# A nanobody against an NAD-dependent epimerase/dehydratase domain

An aspartate sits on a loop just past a short helix, offering a charged group beside a largely nonpolar surface. It marks the site examined here, on an NAD-dependent epimerase/dehydratase domain-containing protein from ecological metagenomes. All structures and binding effects below are computed, not measured.

Target sequence: MPIKEDVRRNHGTPYALQKLIGEQYVCMYATLYGVPGISLIYSNVFGTRRQTEKGAYPNVLAAFSKQKKELGRLLITGDGEQTRDFIHVYDVVDANLKAALSDVGDGSVLNISSGRQTSINAIAGFFDCPVDYIEPRPGEARHLVLDPTKARDILGWSCKISLEKGIKLYFSS

Starting nanobody (VHH): EVQLVESGGGVVQPGGSLRLSCVASRIDFRFNIMAWYRQTPGNQRDWLATISLGGYGNYADSVKGRFTVSRDNAKNTVYLQMNSLRPEDTALYYCRDLTLGYWGQGTLVTVSS

The predicted pose of the binder on its target:
């Protein structure tokens, strides 16, 4: 089920906690000082290999690139049928531009996401190498997909880069 | 619109073999990750195998060693070779385009004497 903006987020990891804190900071400034602001919550952002591997938000694409290079194989926890939401950096840039130019500066919180469920097995298939299935991590969510409807309604923003196109851009870098 | 059409299902005795085919239309198959699933009545679809762009297969434990997935990109076709079939392999078998999210309509495999 896609996750709406008002659902309490899992902040048991440093990454999730950092995103939550940033969200509250923007909302506070919009409320306390009258500064217009929109808080953007990103799903798993990827771009070129360099952008993805050097990003502040590591994801399975970066991990798999490293594993393929170093091990010649990929490691998948569980059965690989868990799903995540991947969004290309070009769509994130578009969302930031629309937010910056928007008259809506009321501290709104918007998911910037594809809304697509993509299994880890599907992602691994793009790397074209052997896979080992290993023990599931305790507490790992089965499906993490964000609902982008609010961003469409408020900013006129939608995800334009398909998974296929984004992956082609990733590997051509 | 993408269409996936499975074929090759049928009735086979235990220990036998079948080869399923899935033909895709209106896509560039070279850029799509394909997979096979199966479903028994009253249950969710179970993942069986995934095949990479270059033809590397990865399998669920339940079918590893017995099933082999392959692809022919020039024909937009993915195959599932099923050997050493057992009665518990009786199911509706689906191919799926994992990149675009499309499902086929399924082909029935019955393993019985």
């Amino acid at each position: 089920m896609p996750i709406k903006e008002d659902v309490r987020r899992n902040h048991g990891t440093p990454y999730a906690l950092q995103k939550l804190i940033g969200e509250q900071y923007v909302c506070m400034y919009a409320t306390l000082y009258g500064v217009p602001g929109i808080s953007l919550i990103y799903s798993n952002v990827f771009g070129t290999r360099r952008q993805t591997e050097k990003g502040a938000y590591p994801n399975v694409l970066a991990a798999f690139s490293k594993q393929k290079k170093e091990l010649g194989r990929l490691l998948i926890t569980g059965d690989g049928e868990q799903t995540r939401d991947f969004i290309h950096v070009y769509d994130v840039v578009d969302a930031n531009l629309k937010a910056a130019l928007s008259d809506v500066g009321d501290g709104s919180v918007l998911n910037i996401s594809s809304g697509r469920q993509t299994s880890i097995n599907a992602i691994a298939g793009f790397f074209d190498c052997p896979v080992d299935y290993i023990e599931p991590r305790p507490g790992e969510a089965r499906h993490l997909v964000l609902d982008p409807t609010k961003a469409r309604d408020i900013l006129g923003w939608s995800c334009k880069i398909s998974l296929e196109k984004g992956i082609k851009l990733y590997f051509s870098s | 619109e993408v269409q996936l059409v499975e074929s090759g299902g049928g009735v086979v005795q235990p220990g036998g073999s079948l080869r399923l085919s899935c033909v895709a239309s209106r896509i560039d198959f070279r850029f799509n990750i394909m997979a096979w699933y199966r479903q028994t009545p009253g249950n969710q679809r179970d993942w069986l195998a995934t095949i990479s762009l270059g033809g590397y297969g990865n399998y669920a434990d339940s079918v590893k060693g017995r099933f082999t997935v392959s692809r022919d990109n020039a024909k937009n076709t993915v195959y599932l070779q099923m050997n050493s079939l057992r009665p518990e392999d009786t199911a509706l078998y689906y191919c799926r385009d994992l990149t675009l999210g499309y499902w086929g309509q399924g082909t029935l495999v019955t393993v019985s004497s």

Numbering runs sequentially along each chain rather than following an antibody scheme. Initially, the binder's CDR2 lies along the target's D128 loop, its I33, L53 and T99 cover target G125 and F126, and its F31 rests on target E164 and K168. Framework residues Y37 and W47 meet target E81. Every change is to the binder and is judged against the baseline, the best design so far.

## CDR2 and the aspartate loop

The first step evaluates F31->R + T50->S + S52->L, and the result is predicted to bind far more loosely than the starting design. No reliable pose emerges, so the new contacts are unknown. Arginine would bring a positive charge near target K168, and leucine cannot replace serine's hydrogen bond to target D128. T50 only grazes target N121. The baseline stands.

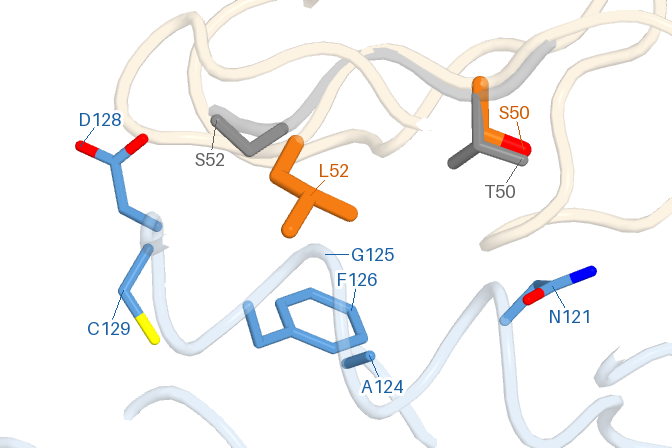
S52->L and T50->S, overlaid on the earlier pose near target N121, G125 and D128, with old side chains gray, new ones orange and target residues blue. Only one of the repeated predictions is pictured each time, with dashes for its possible hydrogen bonds; the description keeps to bonds found in a majority of the models.

As a result of N32->S + S52->G, predicted affinity rises sharply. Position 32 gives up a marginal contact with target E164. Glycine 52 loses the hydrogen bond to target D128, but the backbones of binder G55 and Y56 now bond to that aspartate. Removing the side chain may let CDR2 settle around it, although neither change is isolated. Both enter the baseline.

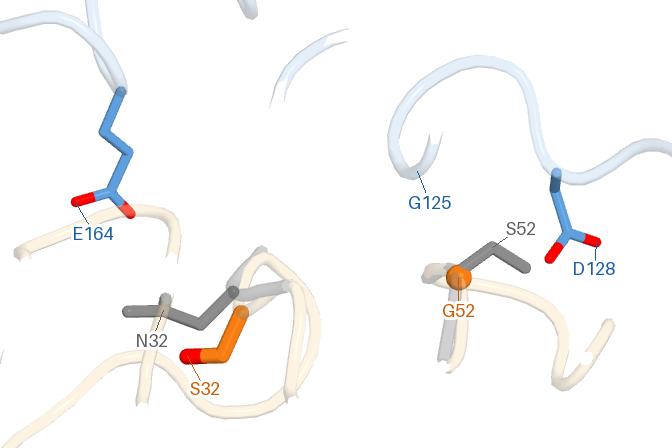
S52->G and N32->S beside target G125, D128 and E164.

Once G52->S + G54->N is made, the binder is expected to grip far more loosely. Serine regains its bond to target D128, and N54 adds packing and a side-chain bond to the backbone bond that glycine already made. However, binder G55 and Y56 release D128, and binder N58 releases the target's C129 backbone. Direct gains at the changed positions do not ensure a better interface, and neither change is kept.

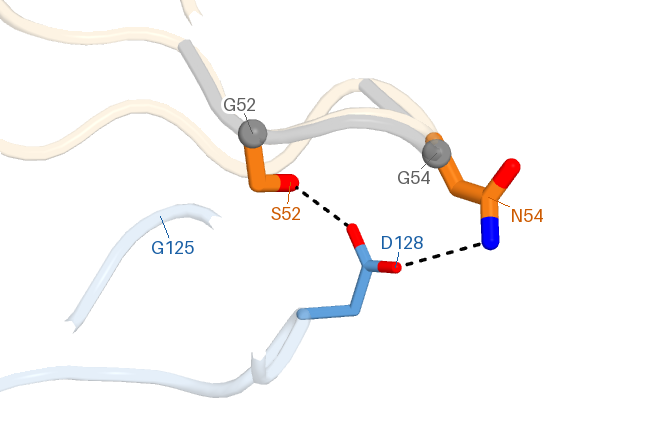
G52->S and G54->N beside target G125 and D128.

With R30->G + G52->S + T99->V, the prediction is better than the baseline. Position 30 has no stable target contact either way. In CDR3, valine drops threonine's contact with target E164 but stays on F126, a suitable partner for a nonpolar side chain. Binder L53 gains a backbone bond to target G125. Serine 52 returns with the same lost bonds as in the previous step, which points to N54 as the likelier problem there. All three changes carry forward.

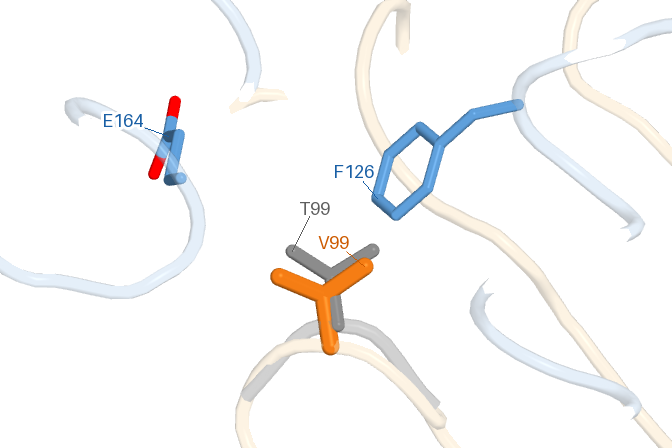
T99->V beside target F126 and E164.

Next under evaluation is I33->V + S52->H, which gives a tighter predicted binder. The smaller valine still covers target G125 and F126. Histidine reaches the backbone of target D128 and C129, perhaps freeing the aspartate side chain, and binder G55 and Y56 recover their bonds to D128. Binder R26 gains a salt bridge to target E164, while N58 loses its bond to the target's V131 backbone. The pair joins the baseline.

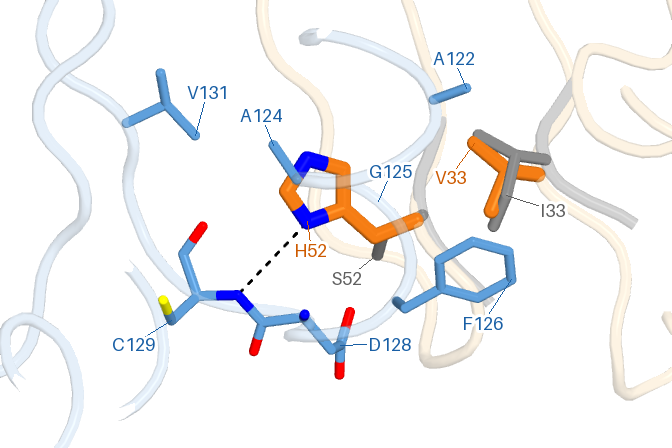
S52->H and I33->V among target G125, F126, D128 and C129.

## The F126 face and its edges

Following D28->Q + L53->T + Y56->K, much predicted affinity is lost. The model finds no dependable pose. Glutamine relieves a like-charge approach to target E164 but cannot keep D28's salt bridge to K168. Threonine offers less nonpolar surface to target F126, and lysine removes the ring lying along target D128, C129 and P130. Any of these could matter, and all are dropped.

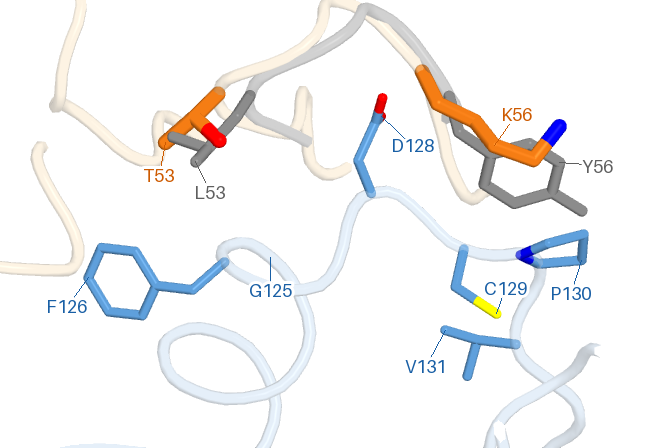
Y56->K and L53->T with target F126, D128, C129 and P130.

After H52->S + L53->P, the modelled grip is looser. Serine bonds to target D128 but gives up histidine's hold on the loop backbone. Proline still touches target F126, yet it has no amide hydrogen, and the backbone bond to target G125 disappears. New bonds from binder N58 and a salt bridge from binder R96 to target E81 apparently fail to compensate. The baseline is unchanged.

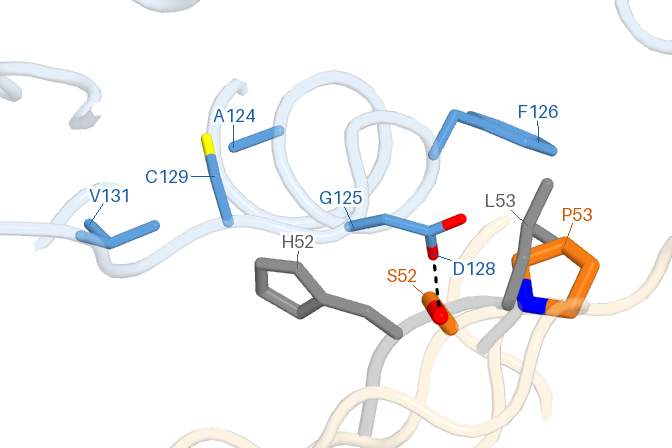
H52->S and L53->P beside target G125, F126, D128 and C129.

For D28->S + F31->I + G54->K, the computed outcome is far worse. Positions 28 and 31 both disengage, giving up the salt bridge to target K168 and the ring's packing across F126, E164, I167 and K168. Lysine 54 keeps its backbone bond to target D128 and leans on that residue, but forms no salt bridge despite the opposite charge. Binder Y56 loses its bond to D128. None of these changes is retained.

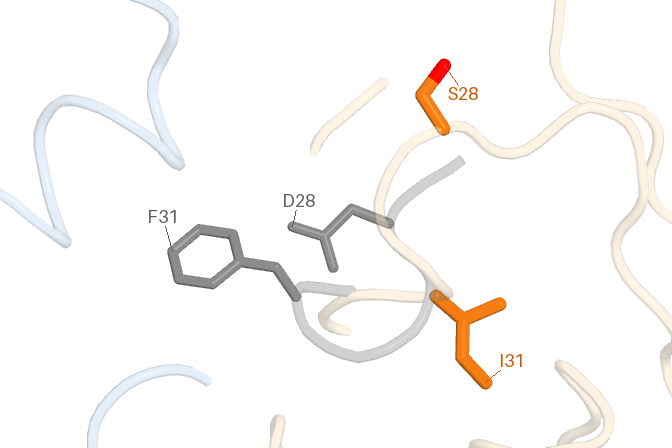
F31->I and D28->S, with the old binder overlaid on the new pose and no target residue near enough to draw.

This step tests L53->P + G54->N, and the variant is predicted to be a far looser binder. Its placement is too uncertain to read. Both original residues make backbone bonds, to target G125 and D128 respectively, so the pair may distort the CDR2 turn. Each change has already appeared in an unfavorable combination, and the baseline holds.

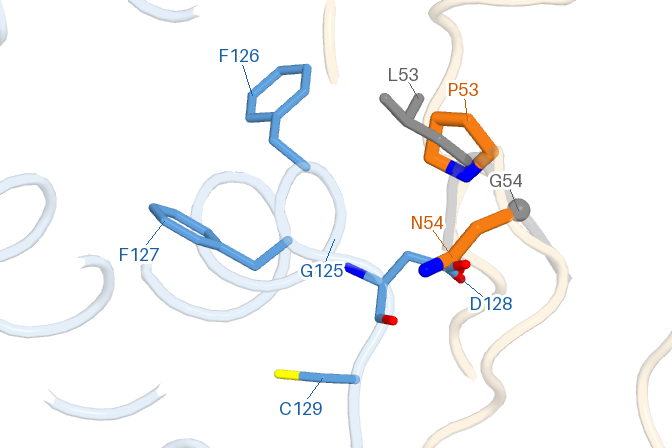
L53->P and G54->N, overlaid on the earlier pose near target G125, F126 and D128.

## CDR3 and the neighboring loops

With H52->S + L98->E, predicted affinity is neither gained nor lost. Serine again trades bonds to the target backbone for one to D128. Glutamate keeps leucine's contact with target A122, loses N121 and sits near the like charge of target E81. The contacts do not explain why this costs so little, but the result suggests that P53 drove the loss with H52->S + L53->P. The baseline stays.

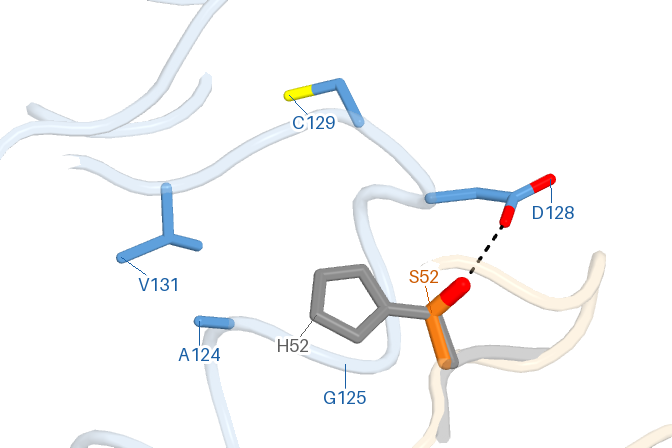
H52->S beside target G125, D128 and C129.

Once F31->M + G55->P is made, the binder is expected to hold on more loosely. Methionine retains target F126, E164 and K168 but misses I167, so a flexible chain seems an incomplete substitute for the ring. Proline cannot donate glycine's backbone bond to target D128, and binder R26 loses its salt bridge. The pair is discarded.

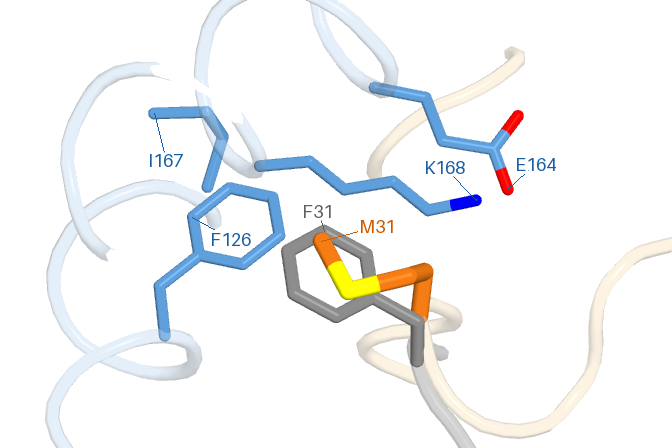
F31->M among target F126, E164, I167 and K168.

Against the baseline, Y56->F + V99->F comes out far worse in the prediction. F56 preserves tyrosine's contacts along the target loop. F99 spreads onto target T118, L163 and I167 and makes a backbone bond to R116, while binder R26 and N58 lose their links to target E164 and Y133. The larger ring may shift the binder, though the missing hydroxyl at 56 could also matter. Neither change is kept.

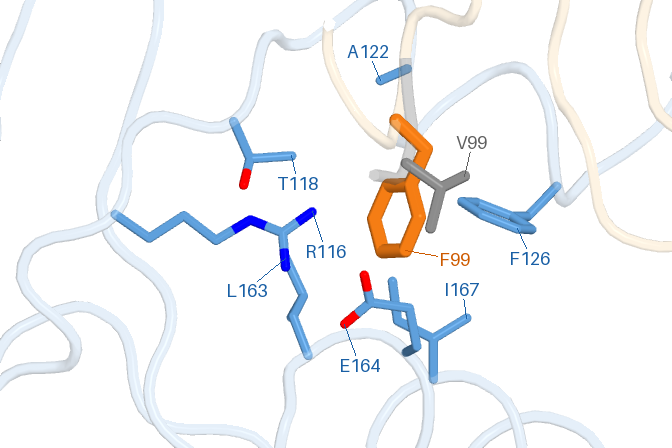
V99->F among target R116, T118, F126, L163 and I167.

Here G55->Q + L98->Y is evaluated, and the modelled binder is looser than the baseline. Glutamine keeps the backbone bond to target D128. Tyrosine keeps target N121 and A122 and adds a hydrogen bond to E81. Elsewhere, binder H52 loses its bond to the D128 backbone and R26 its salt bridge, hinting that the added bulk disturbs the fit. The baseline remains.

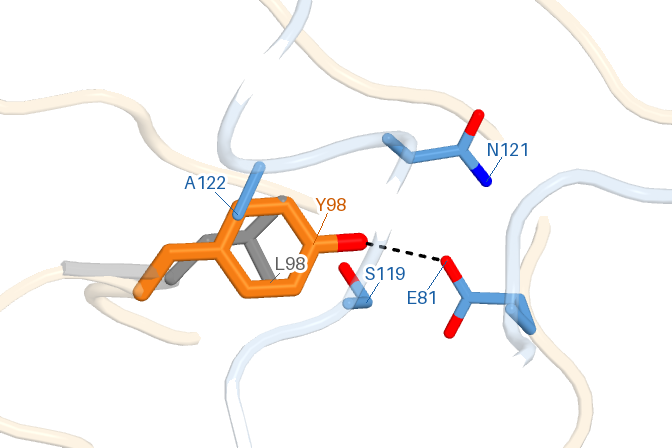
L98->Y beside target E81, N121 and A122.

## Around the CDR2 turn

As a result of T50->W + H52->Q, predicted affinity falls steeply. Where threonine just brushes target N121, tryptophan presses on N121, A124 and G125 and bonds to Y133. Glutamine keeps histidine's bonds to the target backbone but no longer packs against D128. Binder Y37 and W47 lose packing on target E81 and N121, suggesting that tryptophan wedges the framework away. Both changes are dropped.

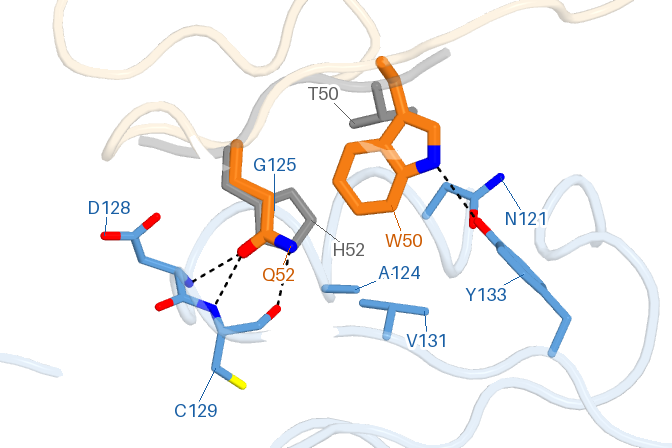
H52->Q and T50->W among target N121, G125, D128 and Y133.

With L53->M + G54->K in place, the expected grip is far looser. There is no trustworthy pose to inspect. Methionine could in principle still cover target F126, whereas lysine restricts a backbone that bonds to target D128. Position 54 is therefore the stronger suspect, though it is not isolated. The baseline is retained.

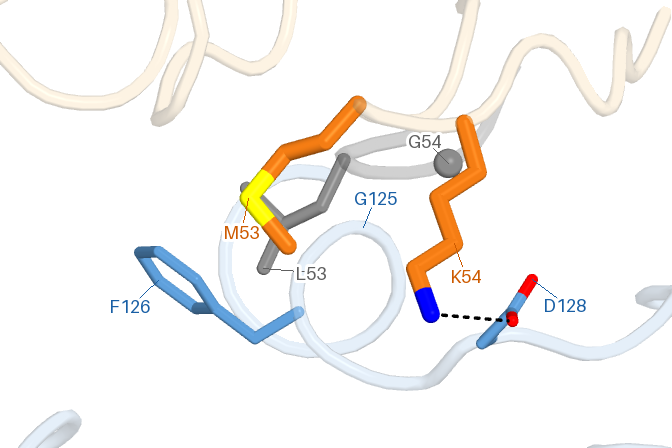
L53->M and G54->K beside target G125, F126 and D128.

For G55->N + L98->D, the prediction is about equivalent to the baseline. Asparagine loses glycine's backbone bond to target D128, so that bond looks dispensable. Aspartate behaves like glutamate at 98, touching target A122 and approaching E81. New links from binder V33 to target A122 and from N58 to N121 may offset lost framework packing. The pair is not adopted.

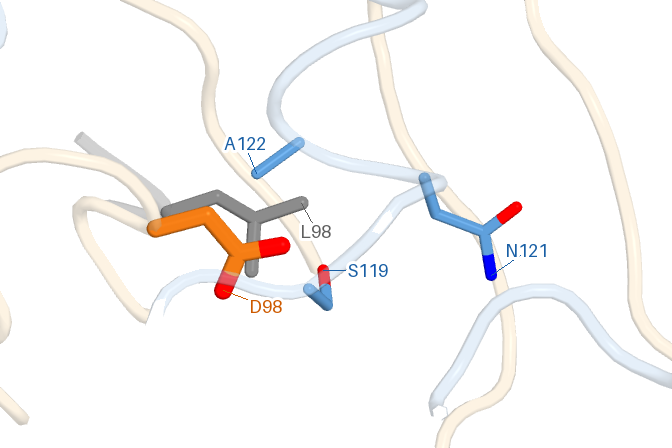
L98->D beside target S119, N121 and A122.

The variant R26->K + H52->R is predicted to be a far looser binder. It yields no convincing pose. Lysine keeps the charge that pairs with target E164 but has a shorter reach, and arginine may be too long for histidine's place against target G125 and D128. The baseline stands.

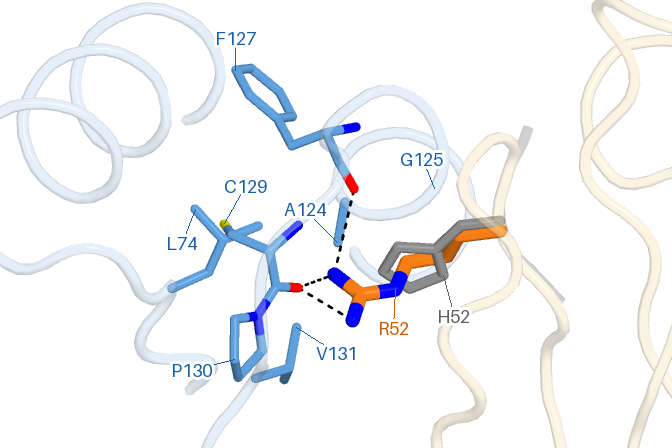
H52->R near target A124, G125, C129 and V131.

## The assembled interface

The best design is the baseline established by I33->V + S52->H. It differs from the start by R30->G + N32->S + I33->V + S52->H + T99->V, has a confidently modelled interface, and is predicted to bind far more tightly.

Final sequence: EVQLVESGGGVVQPGGSLRLSCVASRIDFGFSVMAWYRQTPGNQRDWLATIHLGGYGNYADSVKGRFTVSRDNAKNTVYLQMNSLRPEDTALYYCRDLVLGYWGQGTLVTVSS

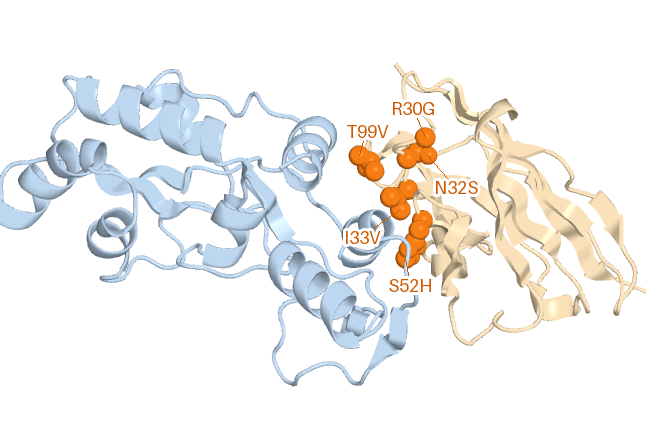
The whole final complex, with the target pale blue, the binder pale orange and side chains that differ from the start as orange spheres.

## What the target wants

The predictions favor a CDR2 turn that presents its backbone to target D128, with L53 on target F126, glycine at 54 and Y56 along the loop. Every variant replacing L53 or G54 fares worse, and by a large margin whenever G54 is involved, although always alongside other changes. Histidine at 52 reaches the target's loop backbone, but glycine and serine also appear in favorable designs. Variants with leucine, glutamine or arginine there fare poorly.

Around target F126, the models favor an aromatic ring at binder 31 and compact nonpolar side chains at 33 and 99. Binder R26 and D28 complement target E164 and K168, while Y37 and W47 cover E81. Position 98 tolerates acidic residues, and 55 tolerates asparagine, without predicted gain.

The predictions argue against proline in the CDR2 turn and against large rings at 50, 98 or 99. Those rings add local contacts, but each comes with losses elsewhere in the interface and weaker predicted binding.